A glutamate on a helix of human alpha-hemoglobin-stabilizing protein marks the site targeted here: the backbone of an antibody loop gathers around it and holds it with hydrogen bonds. The binder is an Fv, made of a VH and a VL chain. However plausible they look, all structures and binding effects below are computed, not measured.

Target sequence: MALLKANKDLISAGLKEFSVLLNQQVFNDPLVSEEDMVTVVEDWMNFYINYYRQQVTGEPQERDKALQELRQELNTLANPFLAKYRDFLKSHELPSHPPPSS

Starting design: VH: EVQLVQSGAEVKKPGESLKISCKGSGYNFTDSFIGWVRQMPGKGLEWMGDIFPKLNLITYSEKFKVQVTISADKSISTAYLQWSSLKASDTAMYYCARRPLGYRRGSPDSTIYWGQGTLVTVSS VL: DIVMTQTPLSLSVTPGQPASISCRSSQSLVGLLGYNYLHWYLQKPGQSPQLLIYKASYRASGVPDRFSGSGSGTDFTLKISRVEAEDVGVYYCSQLLQQPFTFGQGTKVEIK

Numbering is sequential along each chain and follows no antibody scheme. Binder residues carry VH or VL, and all others belong to the target.

At the start, CDR-L1 surrounds that glutamate, Glu42, while the CDR-L3 backbone bonds to Asn46 and Asn50. VH covers an aromatic patch around Trp44, Phe47 and Tyr51, and its CDR-H3 arginines reach the acidic Asp29 and Glu35.

## Mutant 1: VL L97Y

Binding is predicted to be impaired by VL L97Y. VL Leu97 bonds to Asn46 and Asn50 through its backbone, whereas the tyrosine keeps only the bond to Asn46. The salt bridge from VL Lys55 to Asp43 also goes, although VL Leu32 gains contact with Arg86. The bulkier ring may shift the loop, which is how a side chain can disturb bonds it does not make itself. The leucine stays.

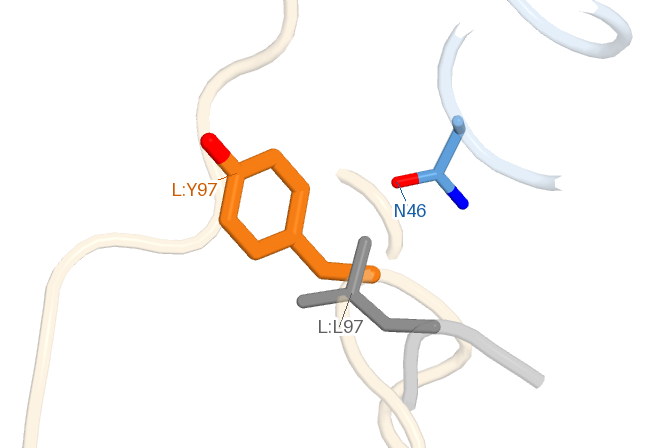
VL L97Y beside Asn46, with the old side chain in gray, the new one in orange and the target in blue. Throughout, dashed lines are the polar contacts of just the one model drawn; the text follows the consensus of the predictions, so the two can differ.

## Mutant 2: VH G106D + VL Y35N

With VH G106D + VL Y35N, the binder is expected to bind about as tightly as before. VL Asn35 trades the tyrosine's packing against Val38 and Thr39 for side-chain hydrogen bonds to Thr39 and Glu42. VH Asp106 replaces a glycine that had no lasting contact and brings negative charge near Asp29 and Asp36. New bonds and repulsion may cancel, or both may matter little. Neither mutation is kept.

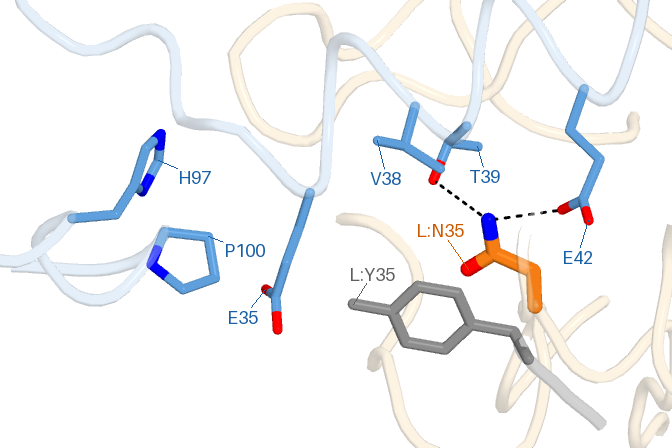
VL Y35N with target residues including Val38, Thr39 and Glu42.

## Mutant 3: VH L57A

Next to the best design so far, the VH L57A mutant is modelled to bind about equally well. In CDR-H2, the leucine rests against Phe47, Tyr48 and Tyr51. Alanine loses Tyr48 but still reaches the others, and VH Leu55 joins in on Phe47. A large side chain seems unnecessary here, but the mutation is not adopted.

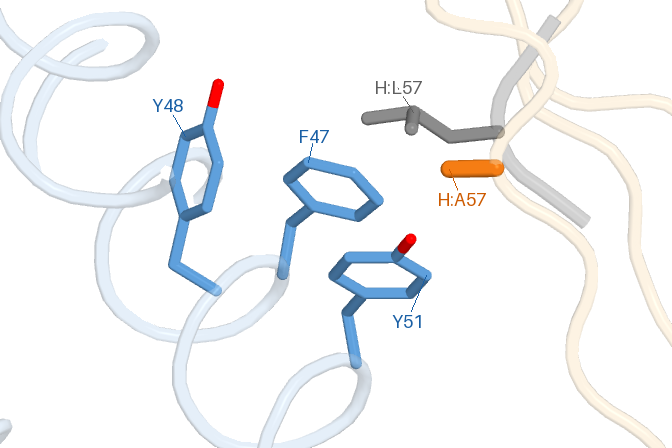
VH L57A beside the target's Phe47, Tyr48 and Tyr51.

## Mutant 4: VH F52Y + L101R

For VH F52Y + L101R, the predicted effect on binding is unfavorable. VH Tyr52 meets Trp44 and Phe47 as the phenylalanine did. VH Arg101 keeps Trp44 and bonds to Gln25, but gives up the leucine's contact with Val40 and Asp43, while VH Gly102 loses its backbone bond to Asp43. A charged group may suit this partly hydrophobic spot poorly, though the added hydroxyl could also contribute. Both mutations are dropped.

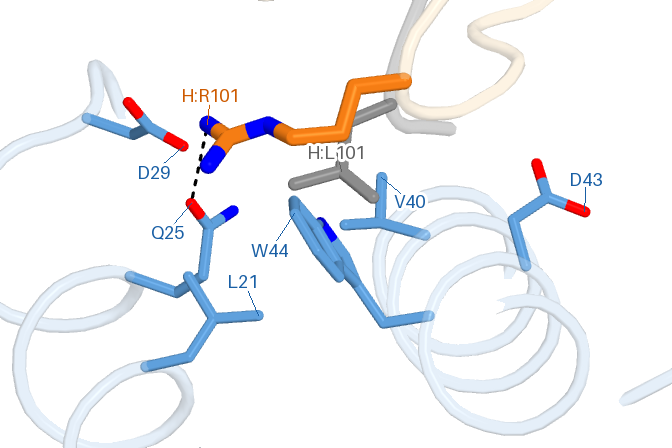
VH L101R with target residues including Gln25, Val40, Asp43 and Trp44.

## Mutant 5: VH R105N + VL G31N + VL S57L

The VH R105N + VL G31N + VL S57L mutant is predicted to bind far less tightly than the best design so far. Beforehand, VH Arg105 forms a salt bridge with Glu35, VL Gly31 grazes Glu42, and VL Ser57 has no stable contact. The mutant cannot be placed reliably on the target, so no new contacts explain the result. Losing the charge, or a glycine next to the Glu42-binding backbone, could play a part. All three are discarded.

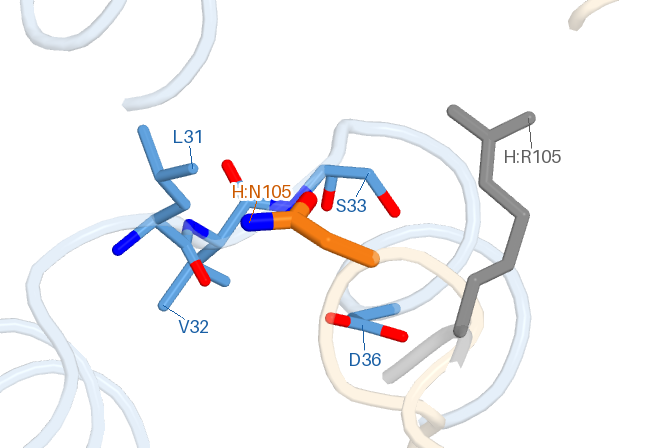
VH R105N near the target's Leu31, Val32, Ser33 and Asp36, with the old binder laid onto the new pose.

## Mutant 6: VL Q98E + Q99T

Against the best design so far, VL Q98E + Q99T wins on predicted affinity. VL Gln98 already lies against Arg53, and glutamate adds a salt bridge with nearly the same shape. VL Thr99 retains the backbone bond and packing with Asn50 but loses the glutamine's bond to Gln54. Elsewhere, VH Arg105 gains a salt bridge to Asp36. Pairing with Arg53 is a likely source of the gain, although neither mutation is tested alone. Both are carried forward.

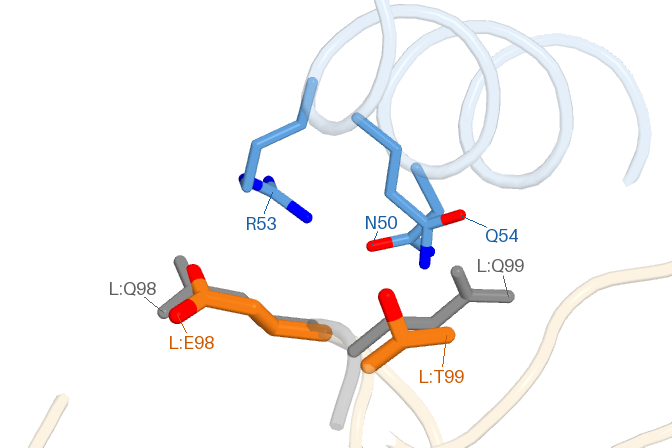
VL Q98E + Q99T with the target's Asn50, Arg53 and Gln54.

## Mutant 7: VH F33P + L57A + Y103L

Computed binding is essentially unchanged by VH F33P + L57A + Y103L. VH Pro33 loses the phenylalanine's contact with Phe47, while VH Ala57 still meets Phe47 and Tyr51. VH Leu103 only brushes Thr39 and Asp43, without the former backbone bond to Thr39. New contacts, such as VH Leu55 against Glu17, may compensate, or the two lost rings may contribute little. The set is not kept.

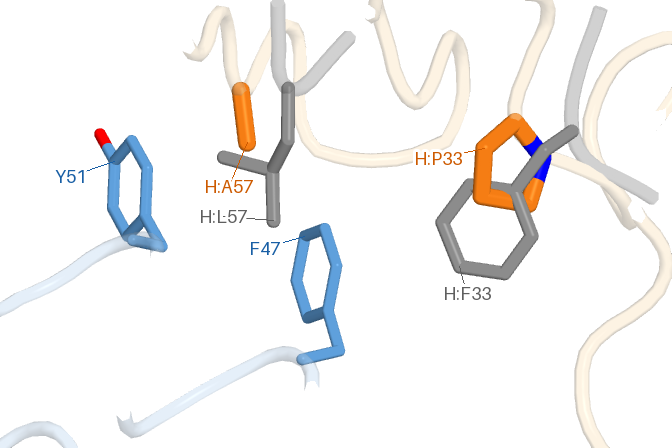
VH F33P + L57A beside the target's Phe47 and Tyr51.

## Mutant 8: VH F52L + R104K + R105P

With VH F52L + R104K + R105P, the binder is expected to bind far less tightly. VH Leu52 touches Phe47 instead of Trp44, and VH Lys104 preserves the salt bridge to Asp29. VH Pro105 lies against Asp36 and Thr39 but cannot replace the arginine's salt bridges to Glu35 and Asp36. VH Leu101 also leaves Asp43 and Trp44, and VH Gly102 loses its bond to Asp43. This suggests a wider disturbance of CDR-H3, perhaps from proline's restricted backbone. The mutant is set aside.

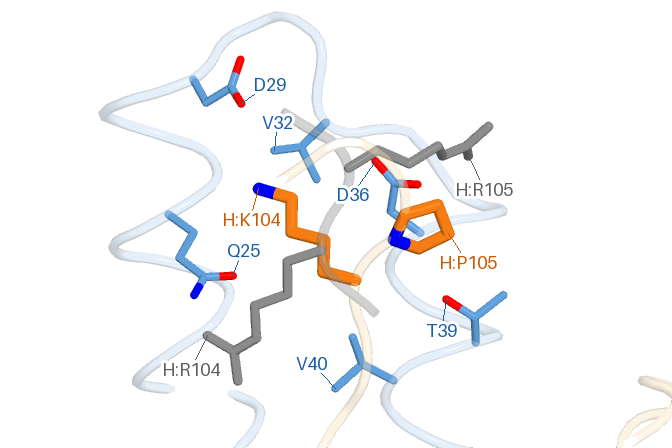
VH R104K + R105P near target residues including Asp29, Val32, Asp36 and Thr39, with the old binder laid onto the new pose.

## Mutant 9: VH L57A + VL L32D + VL Y35N

Next to the best design so far, VH L57A + VL L32D + VL Y35N is predicted to bind better. VL Leu32 lay against Met45, Ile49 and Arg71. Aspartate gives up Ile49 but adds a salt bridge to Arg71, keeping the backbone bond to Glu42. VL Asn35 exchanges contacts with Glu35, Val38 and Thr39 for a side-chain bond to Glu42, and VH Ala57 retains Phe47 and Tyr51. Because the other two mutations appeared earlier in neutral mutants, VL Asp32 is the likeliest contributor, though it is not isolated. All three are carried forward.

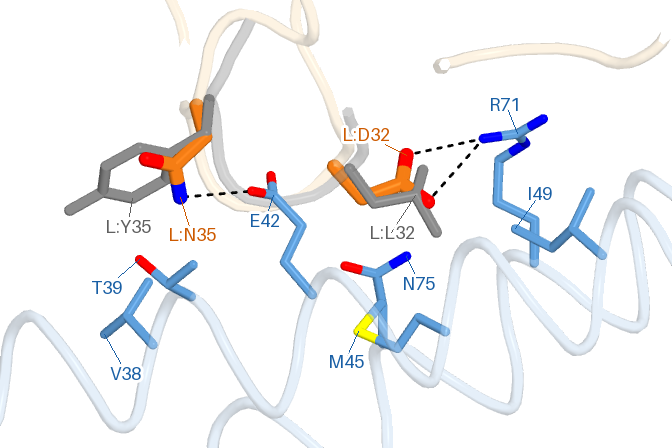
VL L32D + Y35N with target residues including Glu42, Met45 and Arg71.

## Mutant 10: VH I58L + VL Y37L + VL Y58R

VH I58L + VL Y37L + VL Y58R has no clear effect on modelled binding. VL Leu37 loses the tyrosine's hydrogen bonds to Glu42 and Asp43 and most of its packing, and VH Leu58 lacks the isoleucine's backbone bond to Gln54. Meanwhile VL Arg58, replacing a tyrosine with no firm contact, pairs with Glu35 and bonds to Thr39. A positive charge on this acidic surface may offset the losses. None is adopted.

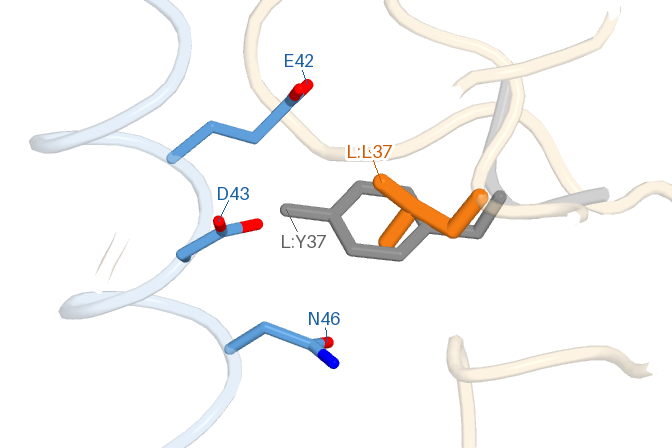
VL Y37L beside the target's Glu42, Asp43 and Asn46.

## Mutant 11: VH K54L + VL D32W

The VH K54L + VL D32W mutant is expected to bind less tightly than the best design so far. VH Leu54 reaches Leu21, where the lysine had no lasting partner. VL Trp32 adds contact with Ile49 and a hydrogen bond to Asn75, but forfeits the salt bridge to Arg71. Extra packing apparently does not make up for the lost charge pair, although the VH mutation may share the cost. Both are dropped.

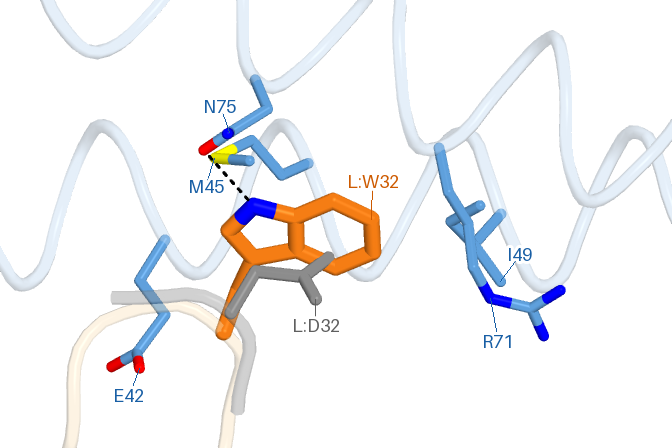
VL D32W with the target's Glu42, Met45, Ile49, Arg71 and Asn75.

## Mutant 12: VH T111D + VL N35H + VL T99Q

Against the best design so far, VH T111D + VL N35H + VL T99Q roughly ties on predicted affinity. VH position 111 makes no stable contact either way. VL His35 keeps the bonds to Glu42 and adds packing against Val38 and Thr39. VL Gln99 swaps threonine's side-chain bond to Asn50 for one to Gln54. Tolerance of this reversion hints that VL Glu98 mattered more in mutant 6. The design stays as it is.

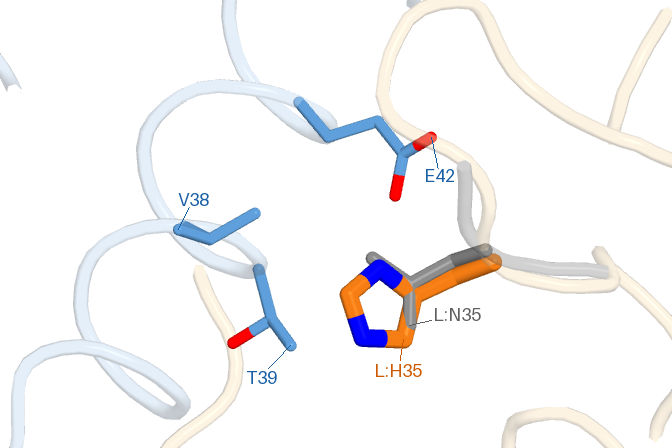
VL N35H beside the target's Val38, Thr39 and Glu42.

## Mutant 13: VH Y103P

Predicted binding is slightly improved by VH Y103P. The tyrosine only skims Asp36 and Val40, and the proline only skims Val40 and Asp43, so contacts do not explain the gain. Proline may help hold CDR-H3 in a shape suited to binding. The mutation is carried forward.

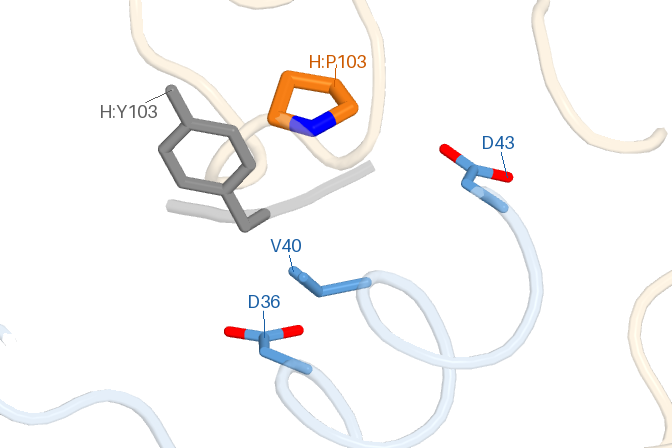
VH Y103P near the target's Asp36, Val40 and Asp43.

## Mutant 14: VH I58N + VH R105L + VL L33R

With VH I58N + VH R105L + VL L33R, the binder is expected to bind about as tightly as the best design so far. VH position 58 remains marginal. VH Leu105 rests on Val32 in place of the arginine's bonds to Asp36 and Thr39. VL Arg33 loses the leucine's packing against Val41 and Met45 but bonds to Asn75 and Asn79, and its backbone still holds Glu42. VH Arg105 thus seems replaceable in this setting, which cautions against blaming mutants 5 and 8 on its charge alone. Nothing is kept.

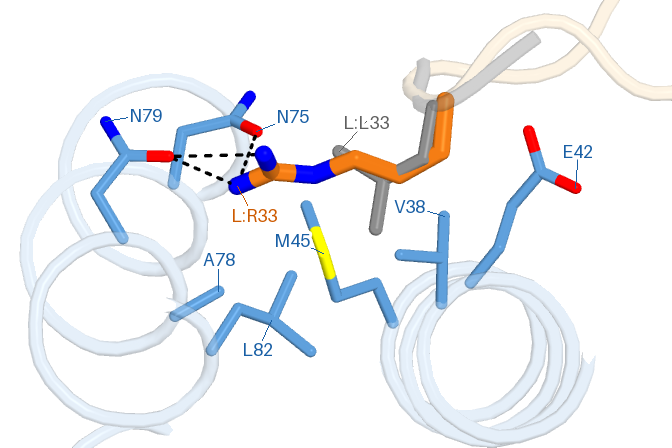
VL L33R with target residues including Val38, Glu42, Asn75 and Asn79.

## Mutant 15: VH I58W + VL T99W

Next to the best design so far, VH I58W + VL T99W is computed to bind about equally well. VH Trp58, like the isoleucine, hardly reaches the target. VL Trp99 loses threonine's side-chain bond to Asn50 but preserves the backbone bond and packing, which may be why such different residues fit here. Neither is adopted.

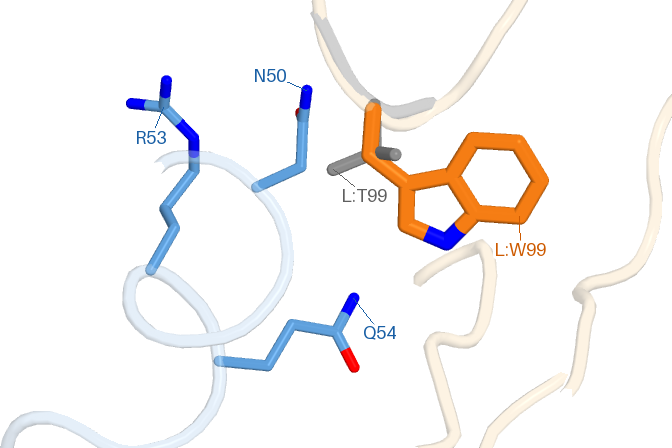
VL T99W beside the target's Asn50, Arg53 and Gln54.

## The resulting design

The best design overall is mutant 13, which carries VH L57A + Y103P and VL L32D + Y35N + Q98E + Q99T. It is predicted to bind far better than the start, with a confidently modelled interface.

Final design: VH: EVQLVQSGAEVKKPGESLKISCKGSGYNFTDSFIGWVRQMPGKGLEWMGDIFPKLNAITYSEKFKVQVTISADKSISTAYLQWSSLKASDTAMYYCARRPLGPRRGSPDSTIYWGQGTLVTVSS VL: DIVMTQTPLSLSVTPGQPASISCRSSQSLVGDLGNNYLHWYLQKPGQSPQLLIYKASYRASGVPDRFSGSGSGTDFTLKISRVEAEDVGVYYCSQLLETPFTFGQGTKVEIK

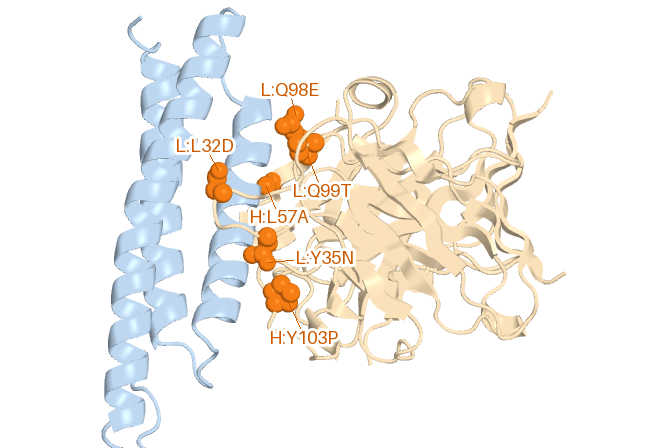
The whole final complex, with the target in pale blue, the binder in pale orange and side chains that differ from the start as orange spheres.

## What this target wants

The predictions favor a core of backbone hydrogen bonds, from VL positions 32 to 35 onto Glu42 and from VL positions 96, 97 and 99 onto Asn46 and Asn50. Around that core, they favor acidic side chains facing the target's arginines: VL Asp32 for Arg71 and VL Glu98 for Arg53, though each arrived with other mutations.

In VH, the favored design keeps Phe52 and Leu101 as hydrophobic partners for the target's Trp44 and Phe47. Alanine suffices at VH position 57, and proline helps slightly at VH position 103. VH Arg105 pairs with Asp36 but appears replaceable, while VL positions 35 and 99 and VH position 58 accept varied side chains.

The predictions argue most directly against tyrosine at VL position 97. From combined mutations, they also discourage tryptophan at VL position 32, arginine at VH position 101, and the sets containing asparagine or proline at VH position 105. On this surface, matching charges while preserving the backbone bonds looks more useful than adding bulk.